Client: The target is the ribonuclease VapC from Nitrospirota: MKIVLDASIAVKWFADEIHADAARRLLTDRYDLLAPELIYAEVANAFLKRWRRKEMSRESVDDAVTQFRRAPLKTAAAVGLLAAAWQIAARHDLSIYDALYVALASSQSCALVTADRKLFNALKDHARVVRLLWVEDVP

The starting design is a 69-residue minibinder: MSRGERRRRRRRRRKRNKILLPIQKKLSAILDILEALIAATGGSDPAILELYHRVQILHAQVVTTMIEP

Co-folded model of the target and the binder:
């Protein structure tokens, strides 16, 4: 089953926090994990912030970034998504960053899976634009 | 969850990770070899790409298991 996931899920693979078990269940051959290439920068920035805020050690964030580079993700370049993402962002008042995820999910005819409550709430009433799944609800 | 339950979970995690670390290292080395083979073939062999993907999944499962409490 193809799914698009975002940085909120990928970060949970390397942190002991709420929904981490649900995020880890996606690391099987049952799912084809897709994301915009932007996800690498977003995940790296999330760990950079955790280290700078003293929430994770340098060793832990170095390891998380190293291991994330090897995750079983298939990524799409932003240039190939840009035209669709631009229209989605403009029409639905989304950031271009969120719209890249929506554009990928739409182009692949698959769900966007998130553990970000703000993104989920922003998109839950836009079923015409994207099929949205909360991380705990992936079949 | 009590303080005693958290302490027992951390100890079990440390013991498990001593076993898992060599496994993670070997899977990482296999990924290095497969990446070199993919580069040498220009990514043209679908069987090698599928094998790489399967090893990526196993490696990710080991890594994330080492992180869980």
């Amino acid at each position: 089953m193809k799914i698009v996931l975002d940085a909120s899920i990928a970060v949970k693979w390397f942190a002991d926090e709420i929904h981490a078990d649900a995020a880890r269940r996606l690391l099987t051959d049952r799912y084809d994990l897709l994301a915009p290439e932007l996800i690498y920068a977003e995940v790296a920035n999330a760990f950079l912030k955790r280290w700078r805020r003293k929430e994770m050690s340098r060793e832990s964030v170095d390891d998380a970034v190293t291991q994330f580079r090897r995750a079983p993700l298939k990524t799409a370049a932003a240039v190939g998504l840009l035209a669709a993402a631009w229209q989605i962002a403009a029409r639905h008042d989304l950031s271009i960053y969120d719209a890249l995820y929506v554009a990928l999910a739409s182009s692949q005819s698959c769900a966007l899976v998130t553990a970000d409550r703000k993104l989920f709430n922003a998109l839950k009433d836009h079923a015409r634009v994207v099929r949205l799944l909360w991380v705990e609800d992936v079949p | 969850m009590s303080r005693g339950e958290r302490r027992r979970r951390r100890r079990r995690r440390r013991k498990r990770n001593k076993i898992l670390l060599p496994i993670q290292k070997k899977l990482s080395a296999i990924l290095d070899i497969l990446e070199a083979l993919i580069a040498a073939t220009g990514g043209s062999d679908p069987a090698i790409l599928e094998l790489y993907h399967r090893v990526q999944i196993l490696h990710a499962q080991v890594v994330t298991t080492m992180i869980e409490p």

What does the site look like?

Consultant: Every structure and outcome here is a computed prediction, with no experimental check. The target offers a hydrophobic patch of W13, F14, L27, A71 and P72, bordered by charged residues including D16, R24, D29, D32, D63 and R70. The binder lays its second helix along the patch, while S28, L31, D32 and E35 of its first helix gather around the target's R70.

Client: What does Q61->E do in the binder's second helix?

Consultant: It is predicted to weaken binding greatly. Q61 hydrogen-bonds to the backbone of the target's L27, and with glutamate the binder has no reliable placement. A likely reason is that the amide can donate a hydrogen bond and the carboxylate cannot, while also bringing negative charge near the target's D29. The starting sequence remains the working design.

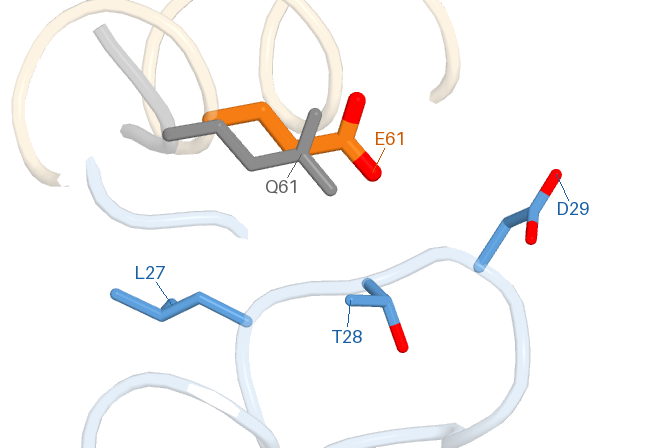
Q61->E beside the target's L27, T28 and D29, with the old side chain in gray, the new one in orange and target residues in blue. Here and below, any dashes link polar atoms that lie close in one sampled model; the text counts only contacts that most of the models share.

Client: And D32->E, in the binder's first helix?

Consultant: Predicted affinity decreases. The aspartate forms a salt bridge with the target's R70, whereas glutamate only grazes it. The bridge from binder E68 to target R24 also disappears. Since the charge is unchanged, the extra methylene probably spoils the geometry. Aspartate stays.

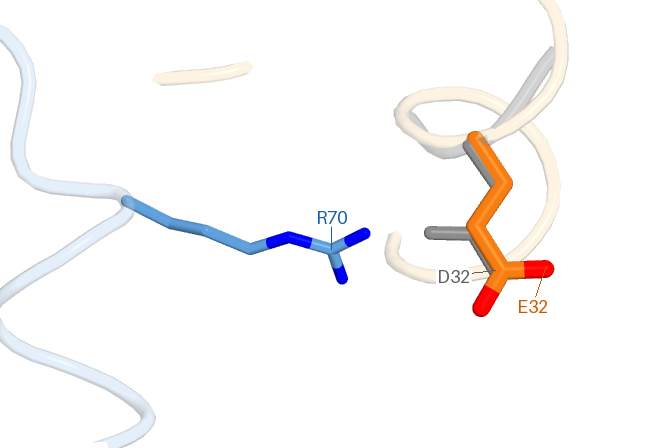
The binder's D32->E with the target's R70.

Client: What about D32->W and E35->Y in the first helix, with I67->L in the second?

Consultant: That variant is expected to reduce affinity sharply, and is dropped. Both acids originally pair with the target's R70, and I67 rests against its F14 and A15. Afterwards the complex is too uncertain to read. Removing both salt bridges is a plausible cause, though the three substitutions can't be separated.

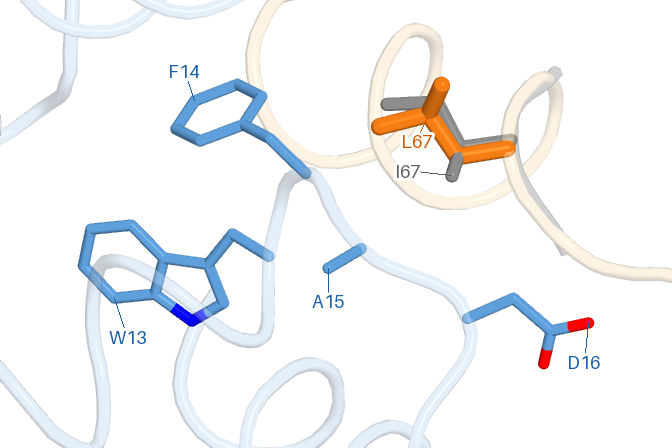
I67->L near the target's W13, F14, A15 and D16, with the variant superimposed on the earlier design's pose.

Client: How do L31->S, H53->L and Q56->E fare together?

Consultant: They are predicted to be very harmful, so none is kept. In the working design, L31 leans on the target's R70, H53 makes only faint contact, and Q56 hydrogen-bonds to the target backbone at R70 and A71. No dependable arrangement emerges for the variant. Replacing a backbone-binding amide with an acid may again be costly, but the other changes could contribute.

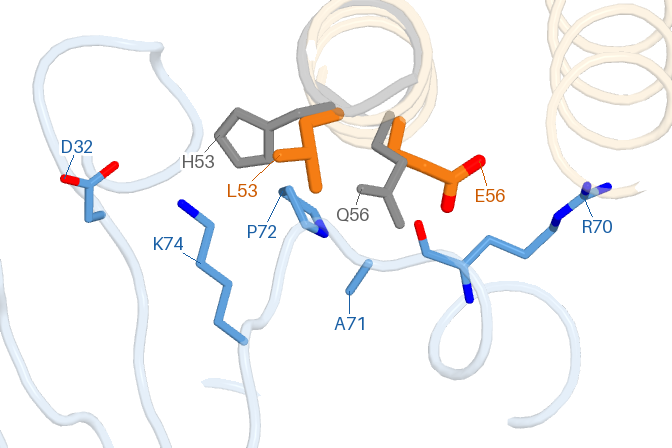
Q56->E and H53->L, overlaid on the earlier design's pose, with the target's D32, R70, A71, P72 and K74.

Client: What happens with H53->R and T64->V, both in the second helix?

Consultant: This pair is predicted to strengthen binding, and enters the working design. Where histidine hardly reaches the target, arginine forms a salt bridge with its D32 and hydrogen-bonds to its backbone at D29 and Y31. V64 meets the target's W13, R24 and L27 just as threonine does, but a methyl in place of a hydroxyl may suit that largely nonpolar spot. Either substitution or both could explain the gain, which comes despite binder I67 losing touch with target A15.

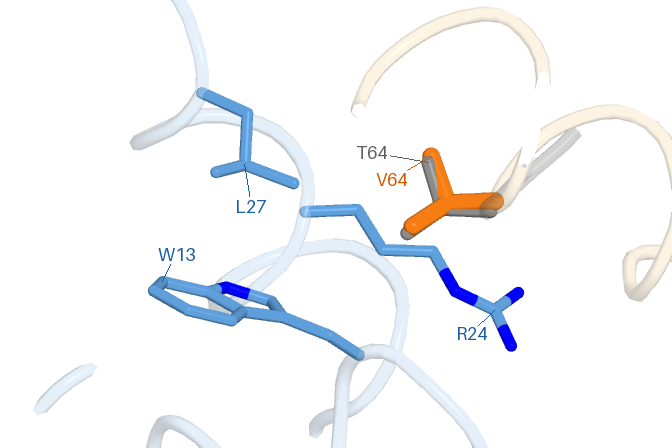
T64->V among the target's W13, R24 and L27.

Client: And R54->H with I57->R, in the same helix?

Consultant: Predicted affinity decreases steeply, and the working design stands. R54 has a salt bridge to the target's D29, and I57 lies against its T28, D29 and P72. The variant can't be placed with any certainty. Presumably histidine gives up the charge pairing, arginine fits poorly where a compact hydrophobic group sits, or both.

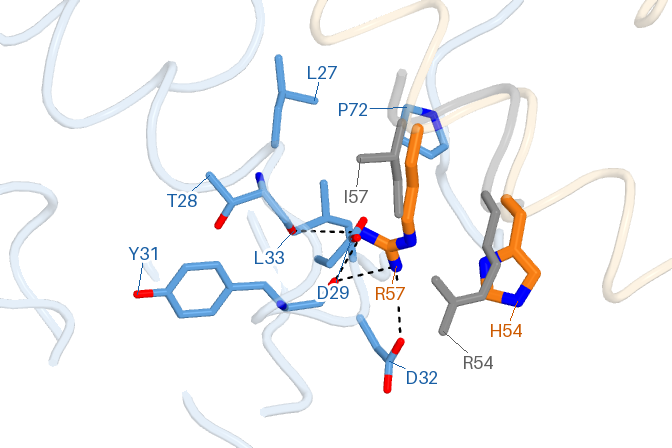
I57->R and R54->H with the target's L27, T28, D29, Y31, D32, L33 and P72.

Client: What about I67->Y alone, at the end of that helix?

Consultant: It is expected to enhance affinity, and is carried forward. Isoleucine contacts only the target's F14. Tyrosine keeps that contact and hydrogen-bonds to the target's D63 and the backbone of its S60 and A64, while its own backbone bonds to target R24. Binder Q56, A60 and Q61 also gain packing, although E68 loses its salt bridge with R24. The site seems to suit a ring that covers F14 and delivers a hydroxyl to the polar groups beyond.

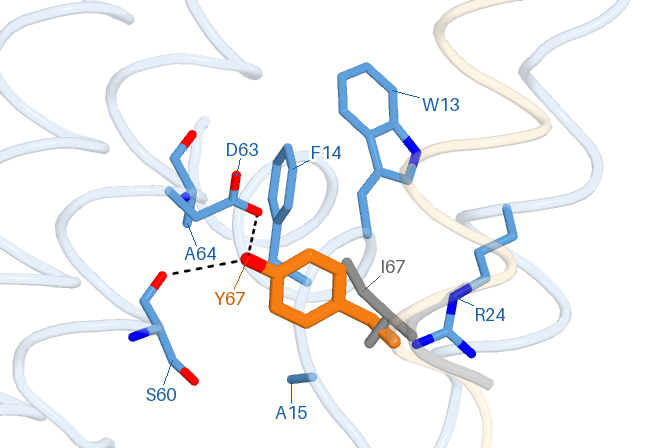
I67->Y with target residues including F14, R24, S60, D63 and A64.

Client: Suppose Y67->W comes with V63->Y, one turn earlier?

Consultant: That variant is predicted to bind more weakly, and is set aside. Y63 retains valine's contacts with the target's F14 and Q67 and adds a hydrogen bond to its D63. W67 touches the target's F14, M56 and S60, but makes none of tyrosine's hydrogen bonds. Binder H59 and A60 lose some packing too. These losses may outweigh the gains, which include a bridge from binder R53 to target D29.

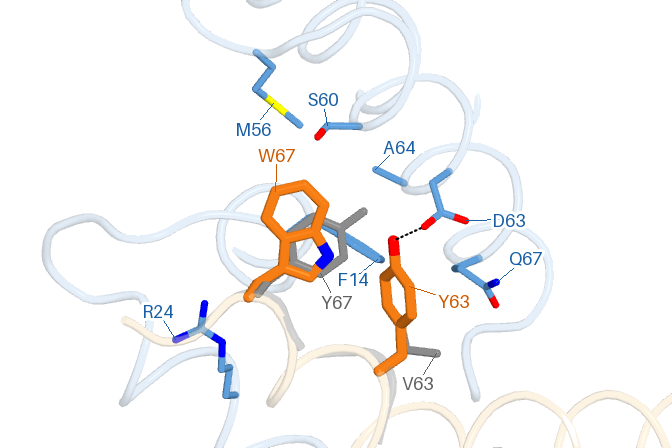
Y67->W and V63->Y with target residues including F14, M56, S60, D63 and Q67.

Client: What do S28->Y and E35->W in the first helix do, with P69->A in the tail?

Consultant: They are predicted to weaken binding substantially, so they aren't adopted. Position 28 trades hydrogen bonds to the target's R70 for simple packing. W35 gives up the salt bridge to that arginine and finds no lasting partner, and A69 only skims the target's D16, where proline rests. R70 appears to prefer polar partners to aromatic bulk, though the tail change may also matter.

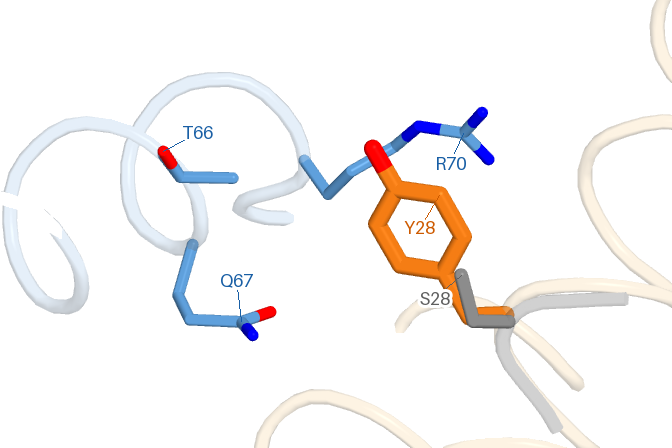
S28->Y beside the target's T66, Q67 and R70.

Client: And R53->H with Q56->F?

Consultant: A large decrease in affinity is predicted, and both are discarded. R53 ties into the target's D32 and Y31 backbone, and Q56 into its backbone at R70 and A71. The variant's position is too doubtful to assign contacts. Phenylalanine can't make glutamine's hydrogen bonds, and the starting design has a defined interface with H53, so Q56->F is the stronger suspect, without being isolated.

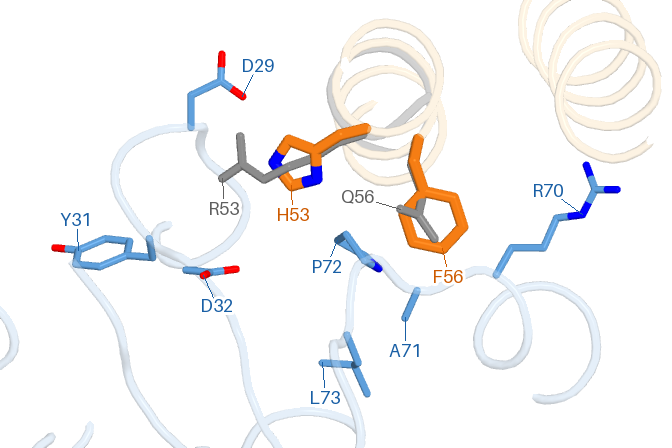
Q56->F and R53->H with target residues including Y31, D32, R70, A71 and P72.

Client: How about R9->E in the first helix, with R53->W and V64->W?

Consultant: The combination is predicted to be strongly harmful, leaving the working design unchanged. R9's salt bridge with the target's D16 becomes an encounter between like charges. W53 lies against the target's D29 without arginine's salt bridge or hydrogen bonding. W64 still meets the target's R24 and L27 but loses W13, and the backbone bonds from binder positions 64 and 67 to R24 vanish. Tryptophan may be too large at 64, but each substitution has a plausible cost.

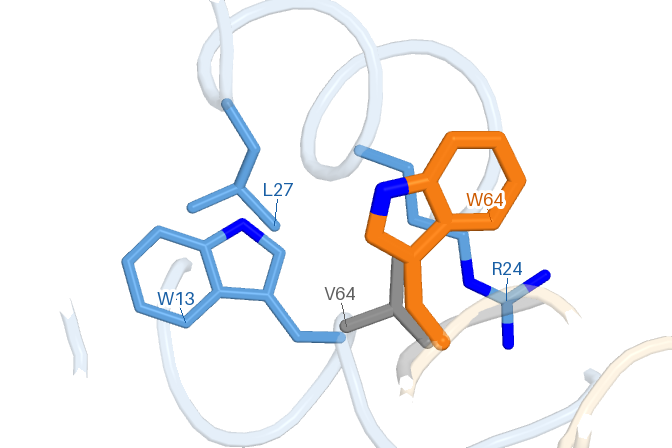
V64->W with the target's W13, R24 and L27.

Client: What about A60->M in the second helix, with E68->I and P69->K in the tail?

Consultant: Predicted affinity increases, and all three join the working design. Alanine touches the target's L27 and P72, while methionine also reaches F14 and A71, apparently filling more of the hydrophobic patch. I68 lies against the target's R24 as glutamate does. K69 keeps the contact with target D16 and adds a hydrogen bond through its own backbone, perhaps using the NH that proline lacks. Binder Q56, H59 and V63 lose some packing, and the net gain belongs to the group.

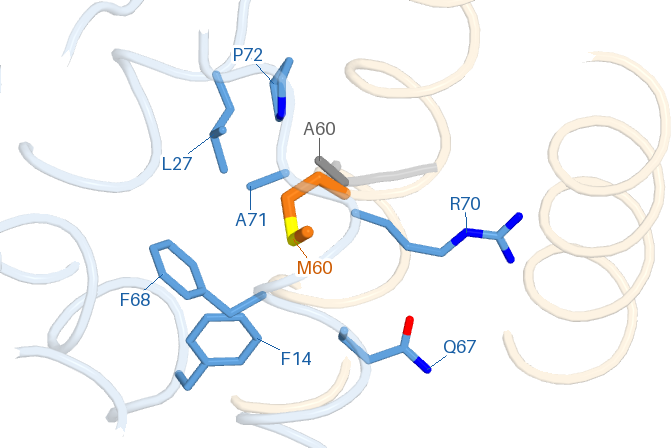
A60->M with target residues including F14, L27, A71 and P72.

Client: What follows from Q61->K, Y67->L and I68->L?

Consultant: They are expected to reduce affinity, and none is retained. K61 loses glutamine's hydrogen bond to the target's L27 backbone. L67 still touches target F14 but lacks tyrosine's hydrogen bonds, and L68 scarcely reaches target R24. Binder M60 and K69 also give up contacts. The lost polar anchors offer a reasonable explanation, though the shares are unknown.

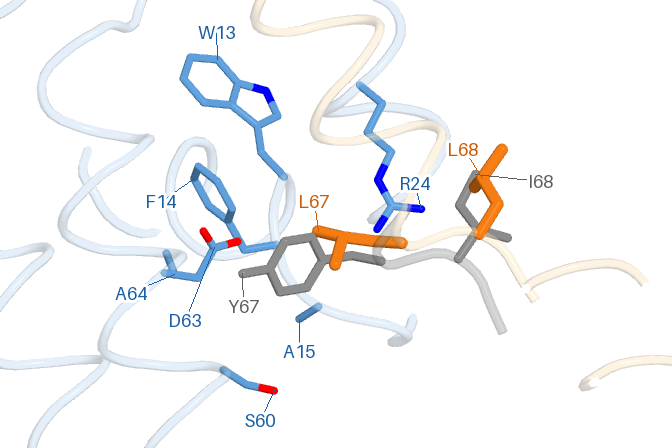
Y67->L and I68->L with target residues including F14, R24, S60, D63 and A64.

Client: And I57->L with M60->S?

Consultant: This variant is predicted to bind more weakly, so I57 and M60 stay. Leucine keeps the target's T28 and D29 but exchanges P72 for L27. Serine only brushes the patch that methionine covers, and binder R53 and K69 lose hydrogen bonds. Binder Q56 and H59 gain packing, but probably too little to offset the exposed patch.

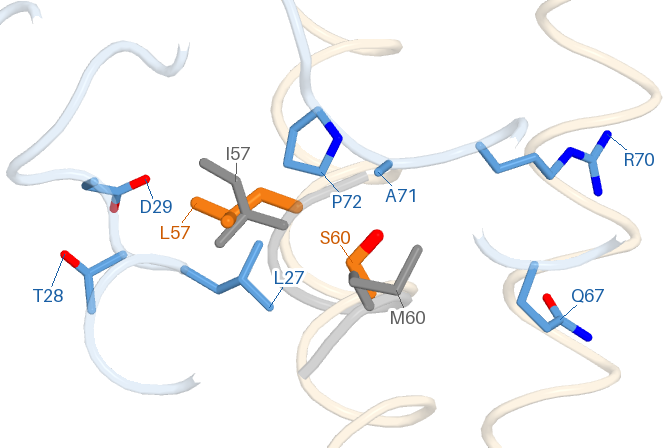
M60->S and I57->L with target residues including L27, T28, D29, A71 and P72.

Client: What does M60->Q do by itself?

Consultant: It is predicted to be harmful. Glutamine is about as long as methionine and still meets the target's L27, A71 and P72, but F14 is lost, even as binder H59 regains target R70. This suggests that position 60 needs nonpolar character as well as reach. Methionine is kept.

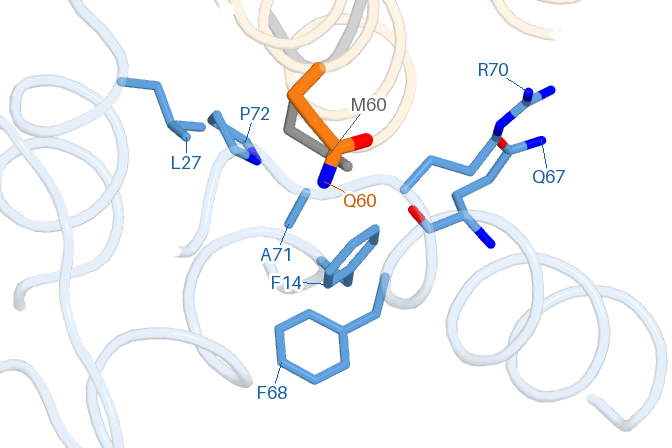
M60->Q with target residues including F14, L27, A71 and P72.

Client: And L31->M in the first helix, with Y67->N?

Consultant: Predicted affinity decreases, and neither is adopted. M31 sits against the target's R70 much as leucine does. N67 makes only glancing contact with the target's W13, F14 and D16, and the hydrogen bonds to its S60, D63 and A64 are gone. Binder R54 and V63 pick up contacts, but the likeliest reading is that asparagine, although polar, is too short to replace tyrosine.

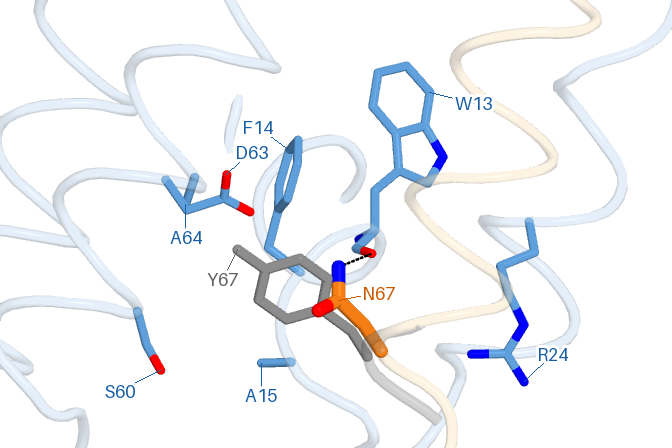
Y67->N with target residues including W13, F14, S60, D63 and A64.

Client: Which design comes out best overall?

Consultant: The one carrying H53->R, A60->M, T64->V, I67->Y, E68->I and P69->K. It has a confidently modelled interface and is predicted to bind far more tightly than the start: MSRGERRRRRRRRRKRNKILLPIQKKLSAILDILEALIAATGGSDPAILELYRRVQILHMQVVVTMYIK

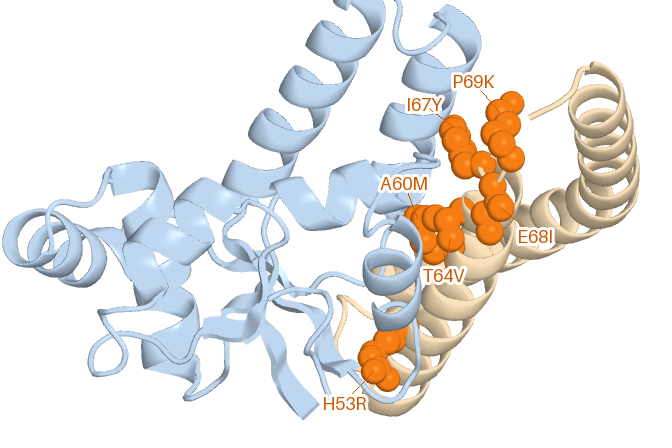
The whole final complex, with the target in pale blue, the binder in pale orange and side chains that differ from the start as orange spheres.

Client: So what does this target want from a binder?

Consultant: The predictions favor a helix with a nonpolar center: I57, M60 and a compact V64 over the target's W13, F14, L27, A71 and P72. Around it they favor hydrogen-bond donors that reach the target's backbone, namely glutamines at 56 and 61, arginine at 53, which also pairs with target D32, and tyrosine at 67, which also covers target F14. On the first helix, they favor S28, L31, D32 and E35 around the target's R70, and a positive residue at 9 facing its D16.

Single substitutions support the binder's D32, M60, Q61 and Y67 most directly, while the rest is inferred from combinations and contacts. The predictions argue against acids in place of the glutamines, polar side chains at 60, lengthening the acid at 32, and replacing tyrosine at 67. More tentatively, they disfavor aromatic bulk at 64 or wherever it displaces a salt bridge or hydrogen bond.